Q: What is the target, and where does the binder sit?

A: It is a bacterial acyl carrier protein, from the Terrabacteria group. An antibody Fv sits on a mostly helical, acidic face with a small hydrophobic patch.

Q: These are the starting sequences.

Target: MENKKIMVGEVIKLISEVCEIPEEKISGKSNLTTDLELESLDIVTLISECEERYHITVPDKDIKTFQTVNDIVEYLNK

Binder: VH: EVQLVESGGGLVQPGGSLRLSCAASGYTISRYALHWVRQAPGKGLEWVGYNLPRIDETNYNEKFKGRFTISSDKSKNTAYLQMNSLRAEDTAVYYCSRQLGKNLLAYWGQGTLVTVSS VL: DIQMTQSPSSLSASVGDRVTITCRASQAISKRLAWYQQKPGKAPKLLIYSASKLQTGVPSRFSGSGSGTDFTLTISSLQPEDFATYYCQEYYNKPPTFGQGTKVEIK

A model of the two together, with the target as the first chain:
């Protein structure tokens, strides 16, 4: 089994595709709600896409803990 | 493969009620918003609302608020549209559709016809 | 609510023709515009999202353009299977709203 580290750039591209935000406006430090202006629907959709793409399960209680793009990146690399 | 199958349509009198079902397969219904869209005969598409079970979020077109209720049952992988106080103008084919990305409706069922007539 | 106005409401064209359908939003919606194809008795099928991005499996003869309030769907060389009704849809605000539709018929 190969453990491949997921880079912030990959997650930025995913957010850009799913949420239709230009990549140049997204950084690892971007806050999902205040900087990227995502609503609950957007964040849940994004996490569900992460689950499909990266073959993981994110407990519902953990979704509210994501504040920044880096939080997602770090979660995916656990 | 994602598939959606609506059922529960039929003939109902004005003032009546009907519950439509949308059975999902190929994905877990709780993970994505599921929308209802209707189309009156010979007319265009009209959004009814959505439910995102994962966070218990439901949103309605204001036109239907109070008469229609959208819900889901995770154990049956099925969404529901409860329609009350039906009127002739509610006659339509009702589709369920799974959201892809930000409010894009990429996966559709075949629809179920509701006819409201005396 | 954002109102979406399509034109024309119907058109007749021959196989091989270039067909253009327009959609106007009552307010700016950036590029948050989708196009759907619907054949009689069938559910709508997503063709284009984000104004210009082709959905997977959609033939390259379909293209979309526009931003803000004015959007265009183009079919570069009409094929027999393209006779259908086409709808635009904004997904900028809730509720999402659809245009009235454009019926494309064979001449």
């Amino acid at each position: 089994m190969e453990n491949k580290k997921i880079m912030v750039g990959e997650v930025i591209k995913l957010i850009s595709e799913v949420c239709e935000i230009p990549e140049e406006k997204i950084s690892g430090k971007s806050n999902l709600t205040t900087d990227l202006e995502l609503e609950s629907l957007d964040i849940v959709t994004l996490i569900s896409e992460c689950e499909e793409r990266y073959h993981i399960t994110v407990p519902d209680k953990d979704i509210k803990t994501f504040q920044t793009v880096n939080d997602i990146v770090e979660y995916l690399n656990k | 493969e994602v598939q959606l199958v609506e059922s529960g349509g039929g003939l109902v009198q004005p003032g009546g009620s009907l519950r439509l079902s949308c059975a999902a397969s190929g994905y877990t219904i709780s993970r994505y918003a599921l929308h209802w869209v209707r189309q009156a005969p010979g007319k265009g598409l009209e959004w009814v609302g959505y439910n995102l079970p994962r966070i218990d979020e439901t949103n309605y077109n204001e036109k239907f608020k109070g008469r229609f209720t959208i819900s889901s049952d995770k154990s049956k992988n099925t969404a529901y549209l409860q329609m009350n106080s039906l009127r002739a103008e509610d006659t339509a084919v009702y589709y369920c559709s799974r959201q892809l990305g930000k409010n894009l409706l990429a996966y559709w069922g075949q629809g179920t016809l509701v006819t409201v007539s005396s | 609510d954002i109102q979406m106005t399509q034109s024309p409401s119907s058109l007749s064209a021959s196989v091989g023709d270039r067909v253009t359908i327009t959609c106007r939003a009552s307010q700016a919606i950036s590029k948050r515009l989708a196009w759907y194809q619907q054949k009689p008795g069938k559910a709508p099928k997503l063709l284009i999202y984000s104004a210009s991005k082709l959905q997977t499996g959609v033939p390259s003869r379909f293209s979309g353009s526009g931003s803000g309030t004015d959007f265009t769907l183009t079919i570069s060389s009409l094929q027999p299977e393209d006779f259908a009704t086409y709808y635009c849809q904004e997904y900028y605000n809730k509720p999402p709203t659809f245009g009235q539709g454009t019926k494309v018929e064979i001449k």

How are designs compared?

A: All structures and binding changes are computed predictions, not measurements. Each design edits the running best and replaces it only if it fares better. H: and L: mark the binder's heavy and light chains, each numbered sequentially; unprefixed residues are the target's.

Q: H:Pro53 has no steady contact, and H:Gly101 only grazes Val18 and Thr45. Do H:Pro53 to Gln and H:Gly101 to Tyr loosen the binder's hold?

A: No, the predicted hold becomes firmer, and both edits carry forward. H:Tyr101 packs against Glu17 and Val18 and hydrogen-bonds to Glu17, while H:Gln53 makes no lasting contact. The ring plausibly fills space that glycine leaves empty.

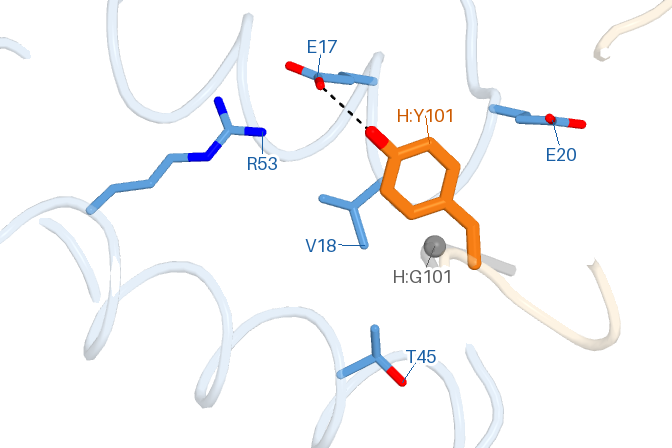
H:Gly101 to Tyr near Glu17 and Val18, with the old side chain gray, the new one orange and target residues blue. Only one of the repeated predictions is pictured each time, with dashes for its possible hydrogen bonds; some don't hold up in repeat predictions, and the text doesn't count them.

Q: H:Arg54 forms salt bridges with Glu51 and Asp60, hydrogen-bonds to Ser48 and the Val58 backbone, and lies against Val44 and Ile63. L:Ser50 hydrogen-bonds to Glu20. What do H:Arg54 to Asp and L:Ser50 to Met do to the complex?

A: They weaken it greatly in the prediction, leaving no reliable pose. Aspartate would likely repel both acidic partners, and methionine lacks serine's hydroxyl.

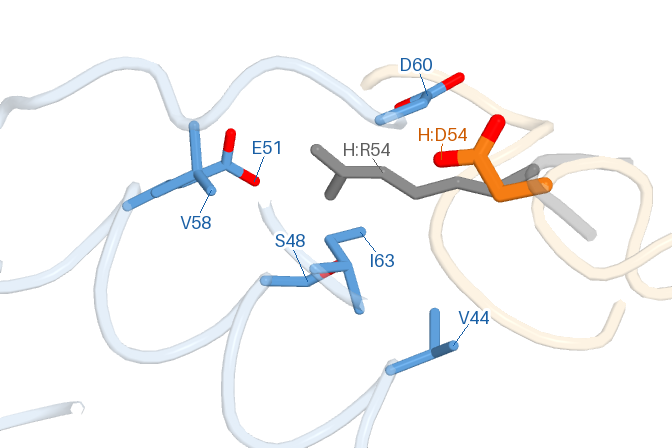
H:Arg54 to Asp, overlaid on the earlier pose near Glu51 and Asp60.

Q: H:Arg31 pairs with Glu51, and its backbone bonds to Ser48. L:Asn93 has no steady contact. Are H:Arg31 to Lys and L:Asn93 to Ser tolerated?

A: Yes, predicted affinity even improves, making this the running best. H:Lys31 keeps both interactions and adds a salt bridge to Glu52, which loses its bond to H:Tyr32. L:Ser93 stays clear of the target. Pairing with both glutamates may explain the gain.

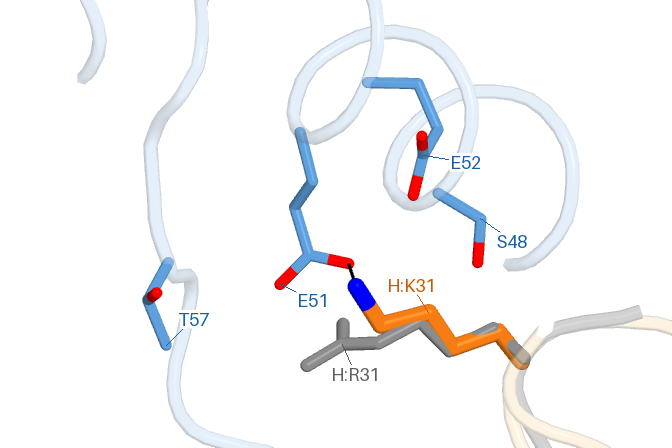
H:Arg31 to Lys beside Ser48, Glu51 and Glu52.

Q: H:Tyr50 rests on Leu41, and H:Ile55 on Ser40 and Val44. Do H:Tyr50 to Leu and H:Ile55 to Tyr sacrifice binding strength?

A: Yes, much of the predicted strength goes. H:Tyr55 keeps its packing and adds a hydrogen bond to Ser40, but H:Leu50 misses Leu41, and bonds elsewhere to Glu39, Ser40 and Thr45 disappear. Leucine may be too short here.

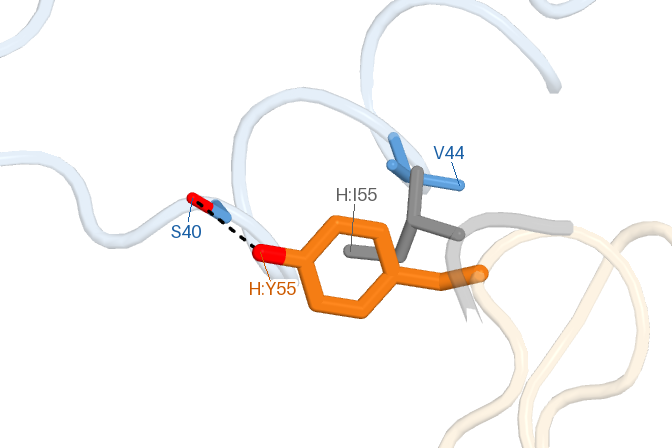
H:Ile55 to Tyr beside Ser40 and Val44.

Q: H:Lys31 bridges Glu51 and Glu52, while L:Tyr91 packs against and hydrogen-bonds to Glu20. Do H:Lys31 to Ser and L:Tyr91 to Ser reduce binding?

A: Yes, predicted binding falls. H:Ser31 keeps only the backbone bond to Ser48, and L:Ser91 hardly reaches Glu20. Losing charge at one position and reach at the other could each contribute.

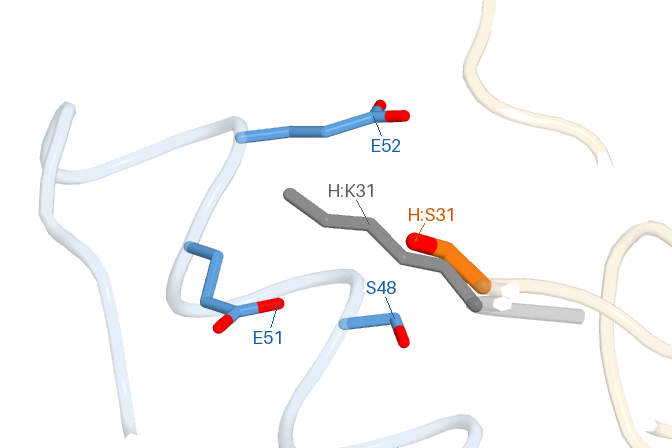
H:Lys31 to Ser near Ser48, Glu51 and Glu52.

Q: H:Gln53 has no steady contact, H:Gln99 touches Leu41 and bonds to Thr45, and H:Tyr101 covers Glu17 and Val18. Do H:Gln53 to His, H:Gln99 to Ile and H:Tyr101 to Gly loosen the hold?

A: Yes, the modelled hold is reduced. H:His53 adds no contact, H:Ile99 meets Thr45 without hydrogen bonding, and H:Gly101 gives up the ring's contacts. Both Thr45 and Glu17 seem to favor polar partners.

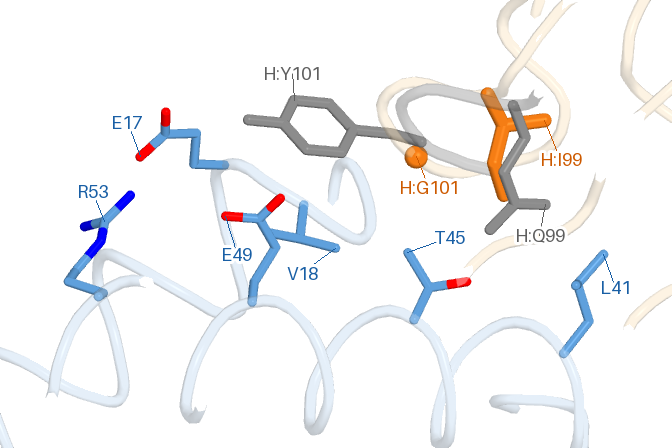
H:Tyr101 to Gly and H:Gln99 to Ile, with Glu17, Val18, Leu41 and Thr45.

Q: H:Ala33 and H:Asn103 only brush Leu41; H:Gln99 packs against it and bonds to Thr45. What do H:Ala33 to Gly, H:Gln99 to Asn and H:Asn103 to Pro do to the complex?

A: They strengthen it in the prediction, and all three join the running best. H:Asn99 keeps the Thr45 bond, H:Pro103 settles against Leu41, and H:Gly33 stays marginal. Proline offers a nonpolar surface and may stiffen the loop, though its share of the gain is unknown.

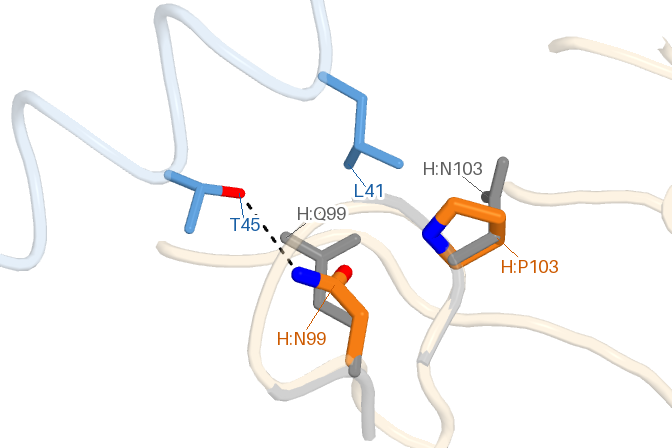
H:Gln99 to Asn and H:Asn103 to Pro beside Leu41 and Thr45.

Q: H:Ser30 grazes Val44, H:Lys31 now pairs with Glu51 alone, and L:Tyr91 holds Glu20. Are H:Ser30 to Asn, H:Lys31 to Tyr and L:Tyr91 to Asn tolerated?

A: No, predicted affinity drops sharply. Neither asparagine makes steady contact, and H:Tyr31 retains only the backbone bond to Ser48. As with the serines, two glutamates lose partners, which probably matters.

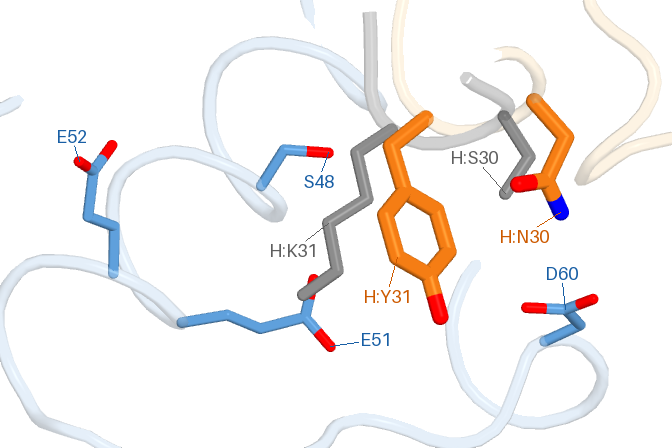
H:Lys31 to Tyr and H:Ser30 to Asn near Ser48, Glu51 and Glu52.

Q: H:Tyr32 lies on Thr45 and Ser48 and hydrogen-bonds to Glu49; L:Tyr49, in the framework, skims Glu20. Do H:Tyr32 to Glu and L:Tyr49 to Ser sacrifice strength?

A: Yes, the predicted loss is large. H:Glu32 scarcely meets Thr45, L:Ser49 loses contact, and H:Lys31 lets go of Glu51. Trading a ring for a negative charge near Glu49 is the likelier cause.

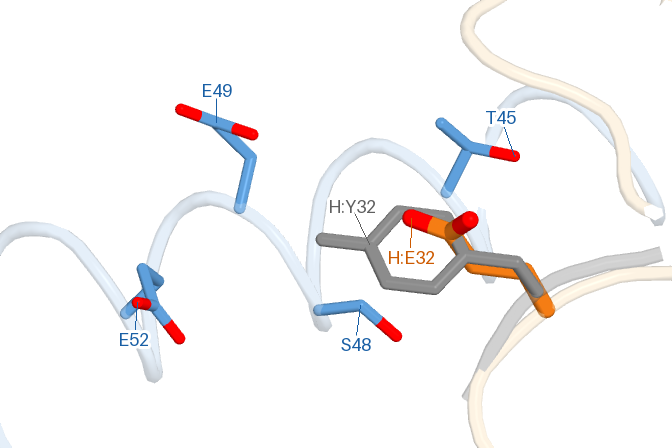
H:Tyr32 to Glu near Thr45, Ser48 and Glu49.

Q: H:Tyr32 spans Thr45, Ser48 and Glu49, and H:Arg54 bonds to Ser48, Glu51, Val58 and Asp60. Do H:Tyr32 to Thr and H:Arg54 to Lys reduce binding?

A: Yes, predicted binding falls steeply. H:Thr32 only grazes Thr45. H:Lys54 keeps Asp60, Val44 and Ile63 but loses the other bonds, probably because one amino group cannot serve as many partners as arginine's broad guanidinium.

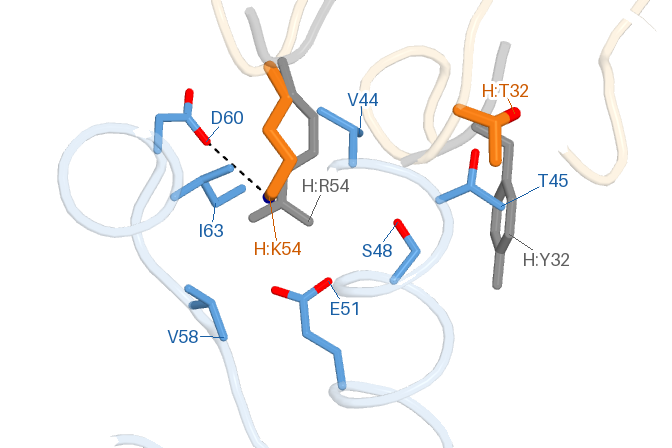
H:Arg54 to Lys and H:Tyr32 to Thr, with Thr45, Ser48, Glu51 and Asp60.

Q: H:Asn99 bonds to Thr45, and H:Pro103 rests on Leu41. Do H:Asn99 to Ile and H:Pro103 to Asn loosen the hold?

A: Yes, the computed hold is much weaker. Both new residues make only glancing contact, and H:Tyr50 also leaves Leu41. This suggests that the Thr45 bond and the packing around Leu41 matter, without separating them.

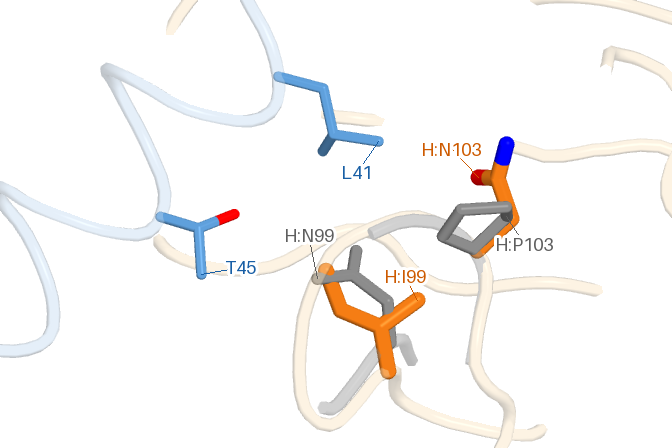
H:Asn99 to Ile and H:Pro103 to Asn beside Leu41 and Thr45.

Q: H:Leu52 covers Ser40, Leu41 and Val44; H:Lys102 lies along Cys19 and Glu20 and pairs with Asp42. What do H:Leu52 to Pro and H:Lys102 to Arg do to the complex?

A: They weaken it greatly in the prediction. H:Arg102 keeps the Asp42 salt bridge and gains hydrogen bonds, including one to the Glu37 backbone, but leaves Cys19 and Glu20. H:Pro52 hardly touches the hydrophobic patch, a loss the new bonds apparently cannot offset.

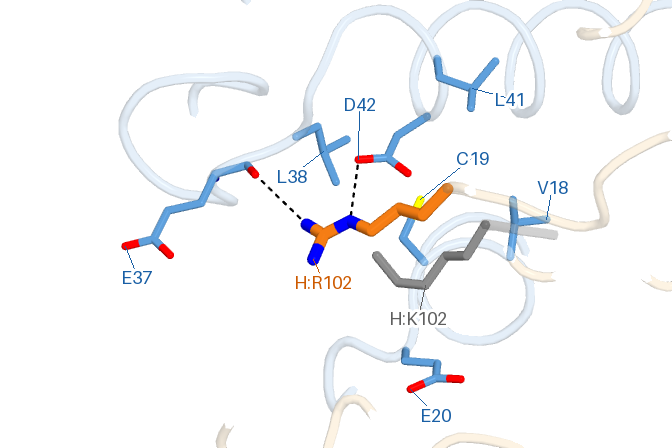
H:Lys102 to Arg near Cys19, Glu20, Glu37 and Asp42.

Q: H:Tyr50 packs against Leu41, and H:Arg54 bridges Glu51 and Asp60. Are H:Tyr50 to Arg and H:Arg54 to Pro tolerated?

A: No, predicted affinity is far lower, and no trustworthy pose emerges. Proline cannot supply arginine's bonds, and a charge at H:50 probably suits Leu41 poorly.

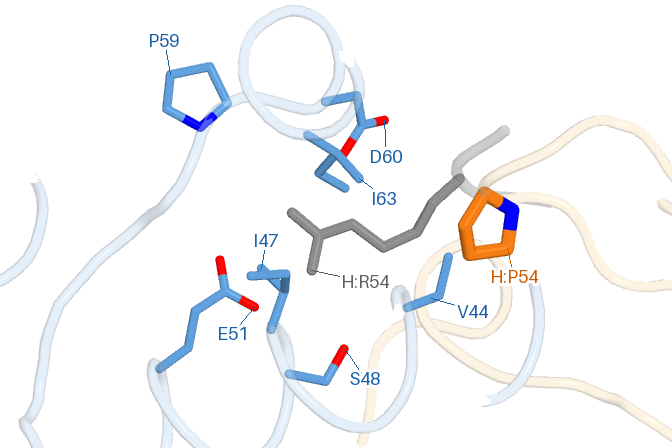
H:Arg54 to Pro, overlaid on the earlier pose near Ser48, Glu51 and Asp60.

Q: H:Leu52 covers Ser40, Leu41 and Val44, H:Asn99 bonds to Thr45, and L:Lys94 brushes Glu39. Do H:Leu52 to Val, H:Asn99 to Tyr and L:Lys94 to Asp sacrifice strength?

A: Yes, a great deal of predicted strength. H:Val52 reaches only Val44, H:Tyr99 trades the Thr45 bond for packing on Leu41, and L:Asp94 puts a negative charge near Glu39. Each could hurt.

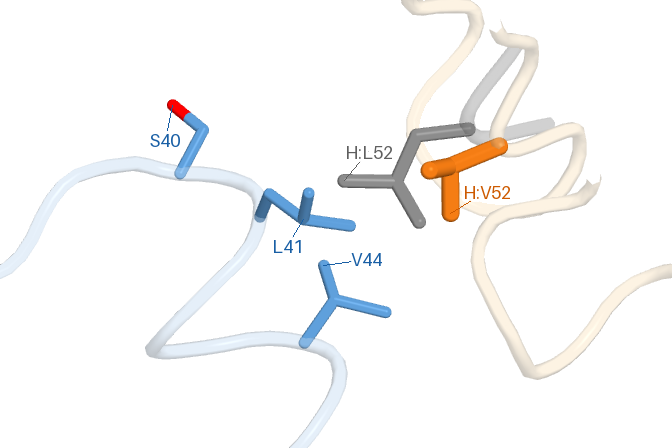
H:Leu52 to Val beside Ser40, Leu41 and Val44.

Q: H:Arg54 combines polar bonds with packing, and H:Tyr101 now hydrogen-bonds to both Glu17 and Arg53. Do H:Arg54 to Leu and H:Tyr101 to Phe reduce binding?

A: Yes, modelled binding declines. H:Leu54 still packs against Val44, Asp60 and Ile63, and H:Phe101 lies on Val18 and Glu20, but their polar bonds are gone. Packing alone seems to be only a partial substitute.

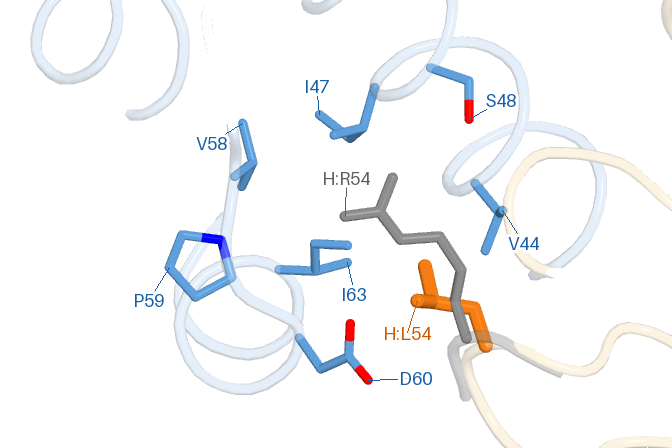
H:Arg54 to Leu near Val44, Asp60 and Ile63.

Q: H:Tyr101 bonds to Glu17 and Arg53, H:Leu104 grazes Glu20, and L:Arg32 grips Glu20's side chain and backbone. Do H:Tyr101 to Ile, H:Leu104 to Asp and L:Arg32 to Lys loosen the hold?

A: Yes, the predicted hold is far looser. H:Ile101 packs without hydrogen bonding, L:Lys32 only skims Cys19 and Glu20, and H:Asp104 sits close to Glu20. That glutamate thus swaps a salt bridge for likely repulsion.

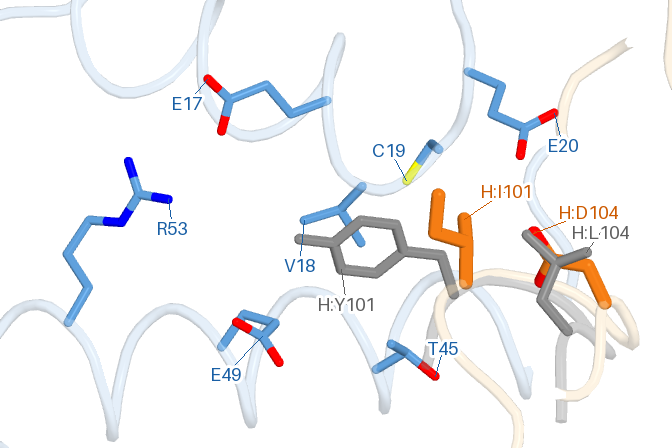
H:Tyr101 to Ile and H:Leu104 to Asp, with Glu17, Val18, Glu20 and Arg53.

Q: H:Tyr32 lies on Thr45 and Ser48, H:Leu52 covers Leu41 and Val44, and H:Leu104 grazes Glu20. What do H:Tyr32 to Arg, H:Leu52 to Arg and H:Leu104 to Trp do to the complex?

A: They weaken it severely in the prediction. With no dependable pose, contacts cannot explain why, but positive charge may be unhelpful where it replaces packing, even on an acidic target.

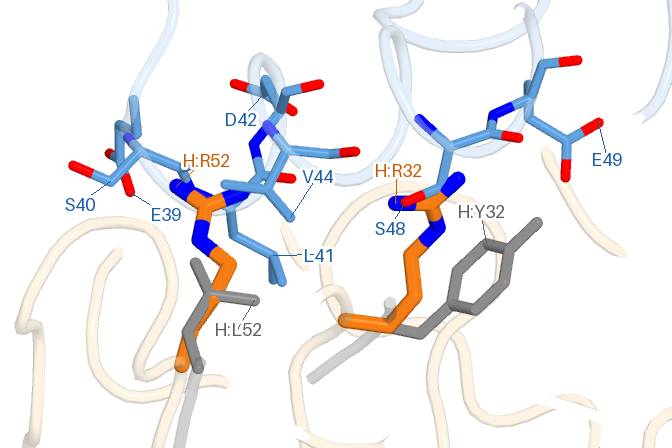
H:Tyr32 to Arg and H:Leu52 to Arg, overlaid on the earlier pose near Leu41, Val44 and Glu49.

Q: H:Leu52 rests on Ser40, Leu41 and Val44, H:Asn99 bonds to Thr45, and H:Tyr101 to Glu17 and Arg53. Are H:Leu52 to Trp, H:Asn99 to Val and H:Tyr101 to Ala tolerated?

A: No, much of the predicted affinity is lost, and the binder shifts. H:Trp52 packs against Leu41, Val44 and Thr45, H:Val99 loses contact, and H:Ala101 touches Val18, Cys19 and Thr45 without hydrogen bonds. Tryptophan's bulk may displace its neighbors, as H:Tyr50 leaves Leu41 and H:Ile55 leaves Val44.

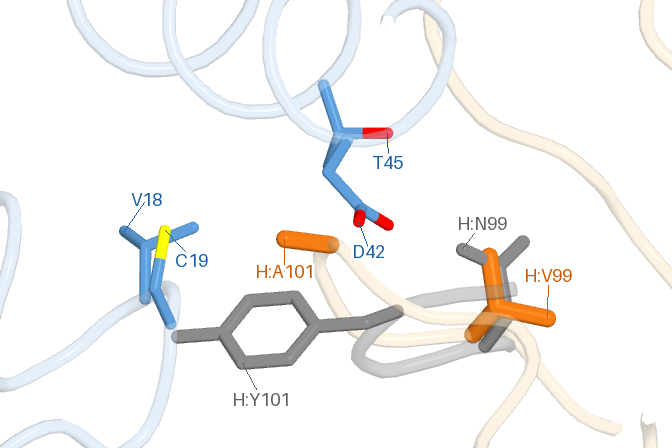
H:Tyr101 to Ala and H:Asn99 to Val near Val18, Cys19 and Thr45, with the old binder overlaid on the new pose.

Q: Which design is best overall?

A: The one combining H:Arg31 to Lys, H:Ala33 to Gly, H:Pro53 to Gln, H:Gln99 to Asn, H:Gly101 to Tyr, H:Asn103 to Pro and L:Asn93 to Ser. It is predicted to bind far better than the start, with a confidently modelled interface.

Its sequence is: VH: EVQLVESGGGLVQPGGSLRLSCAASGYTISKYGLHWVRQAPGKGLEWVGYNLQRIDETNYNEKFKGRFTISSDKSKNTAYLQMNSLRAEDTAVYYCSRNLYKPLLAYWGQGTLVTVSS VL: DIQMTQSPSSLSASVGDRVTITCRASQAISKRLAWYQQKPGKAPKLLIYSASKLQTGVPSRFSGSGSGTDFTLTISSLQPEDFATYYCQEYYSKPPTFGQGTKVEIK

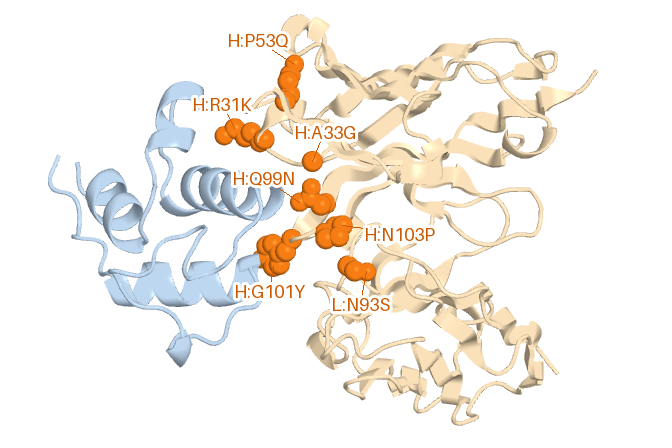
The whole final complex, with the target pale blue, the binder pale orange and side chains that differ from the start as orange spheres.

Q: What does this target want from a binder?

A: Edits always come in groups, so single positions are inferences. The predictions favor a snug nonpolar cover over Leu41 and Val44, from H:Tyr50, H:Leu52, H:Ile55 and H:Pro103. Around it they favor positive side chains that reach acidic partners: H:Arg54 for Glu51 and Asp60, H:Lys31 for Glu51, H:Lys102 for Asp42 and L:Arg32 for Glu20.

Tyrosines at H:32, H:101 and L:91 both pack and hydrogen-bond, serving Glu49, Glu17 and Glu20 respectively, while a small amide at H:99 suits Thr45.

The predictions disfavor negative charges beside the target's acids, stripping away those hydrogen-bonding groups, and shrinking, enlarging or charging H:Leu52. They also favor keeping arginine over lysine at H:54 and L:32, where it makes several bonds at once.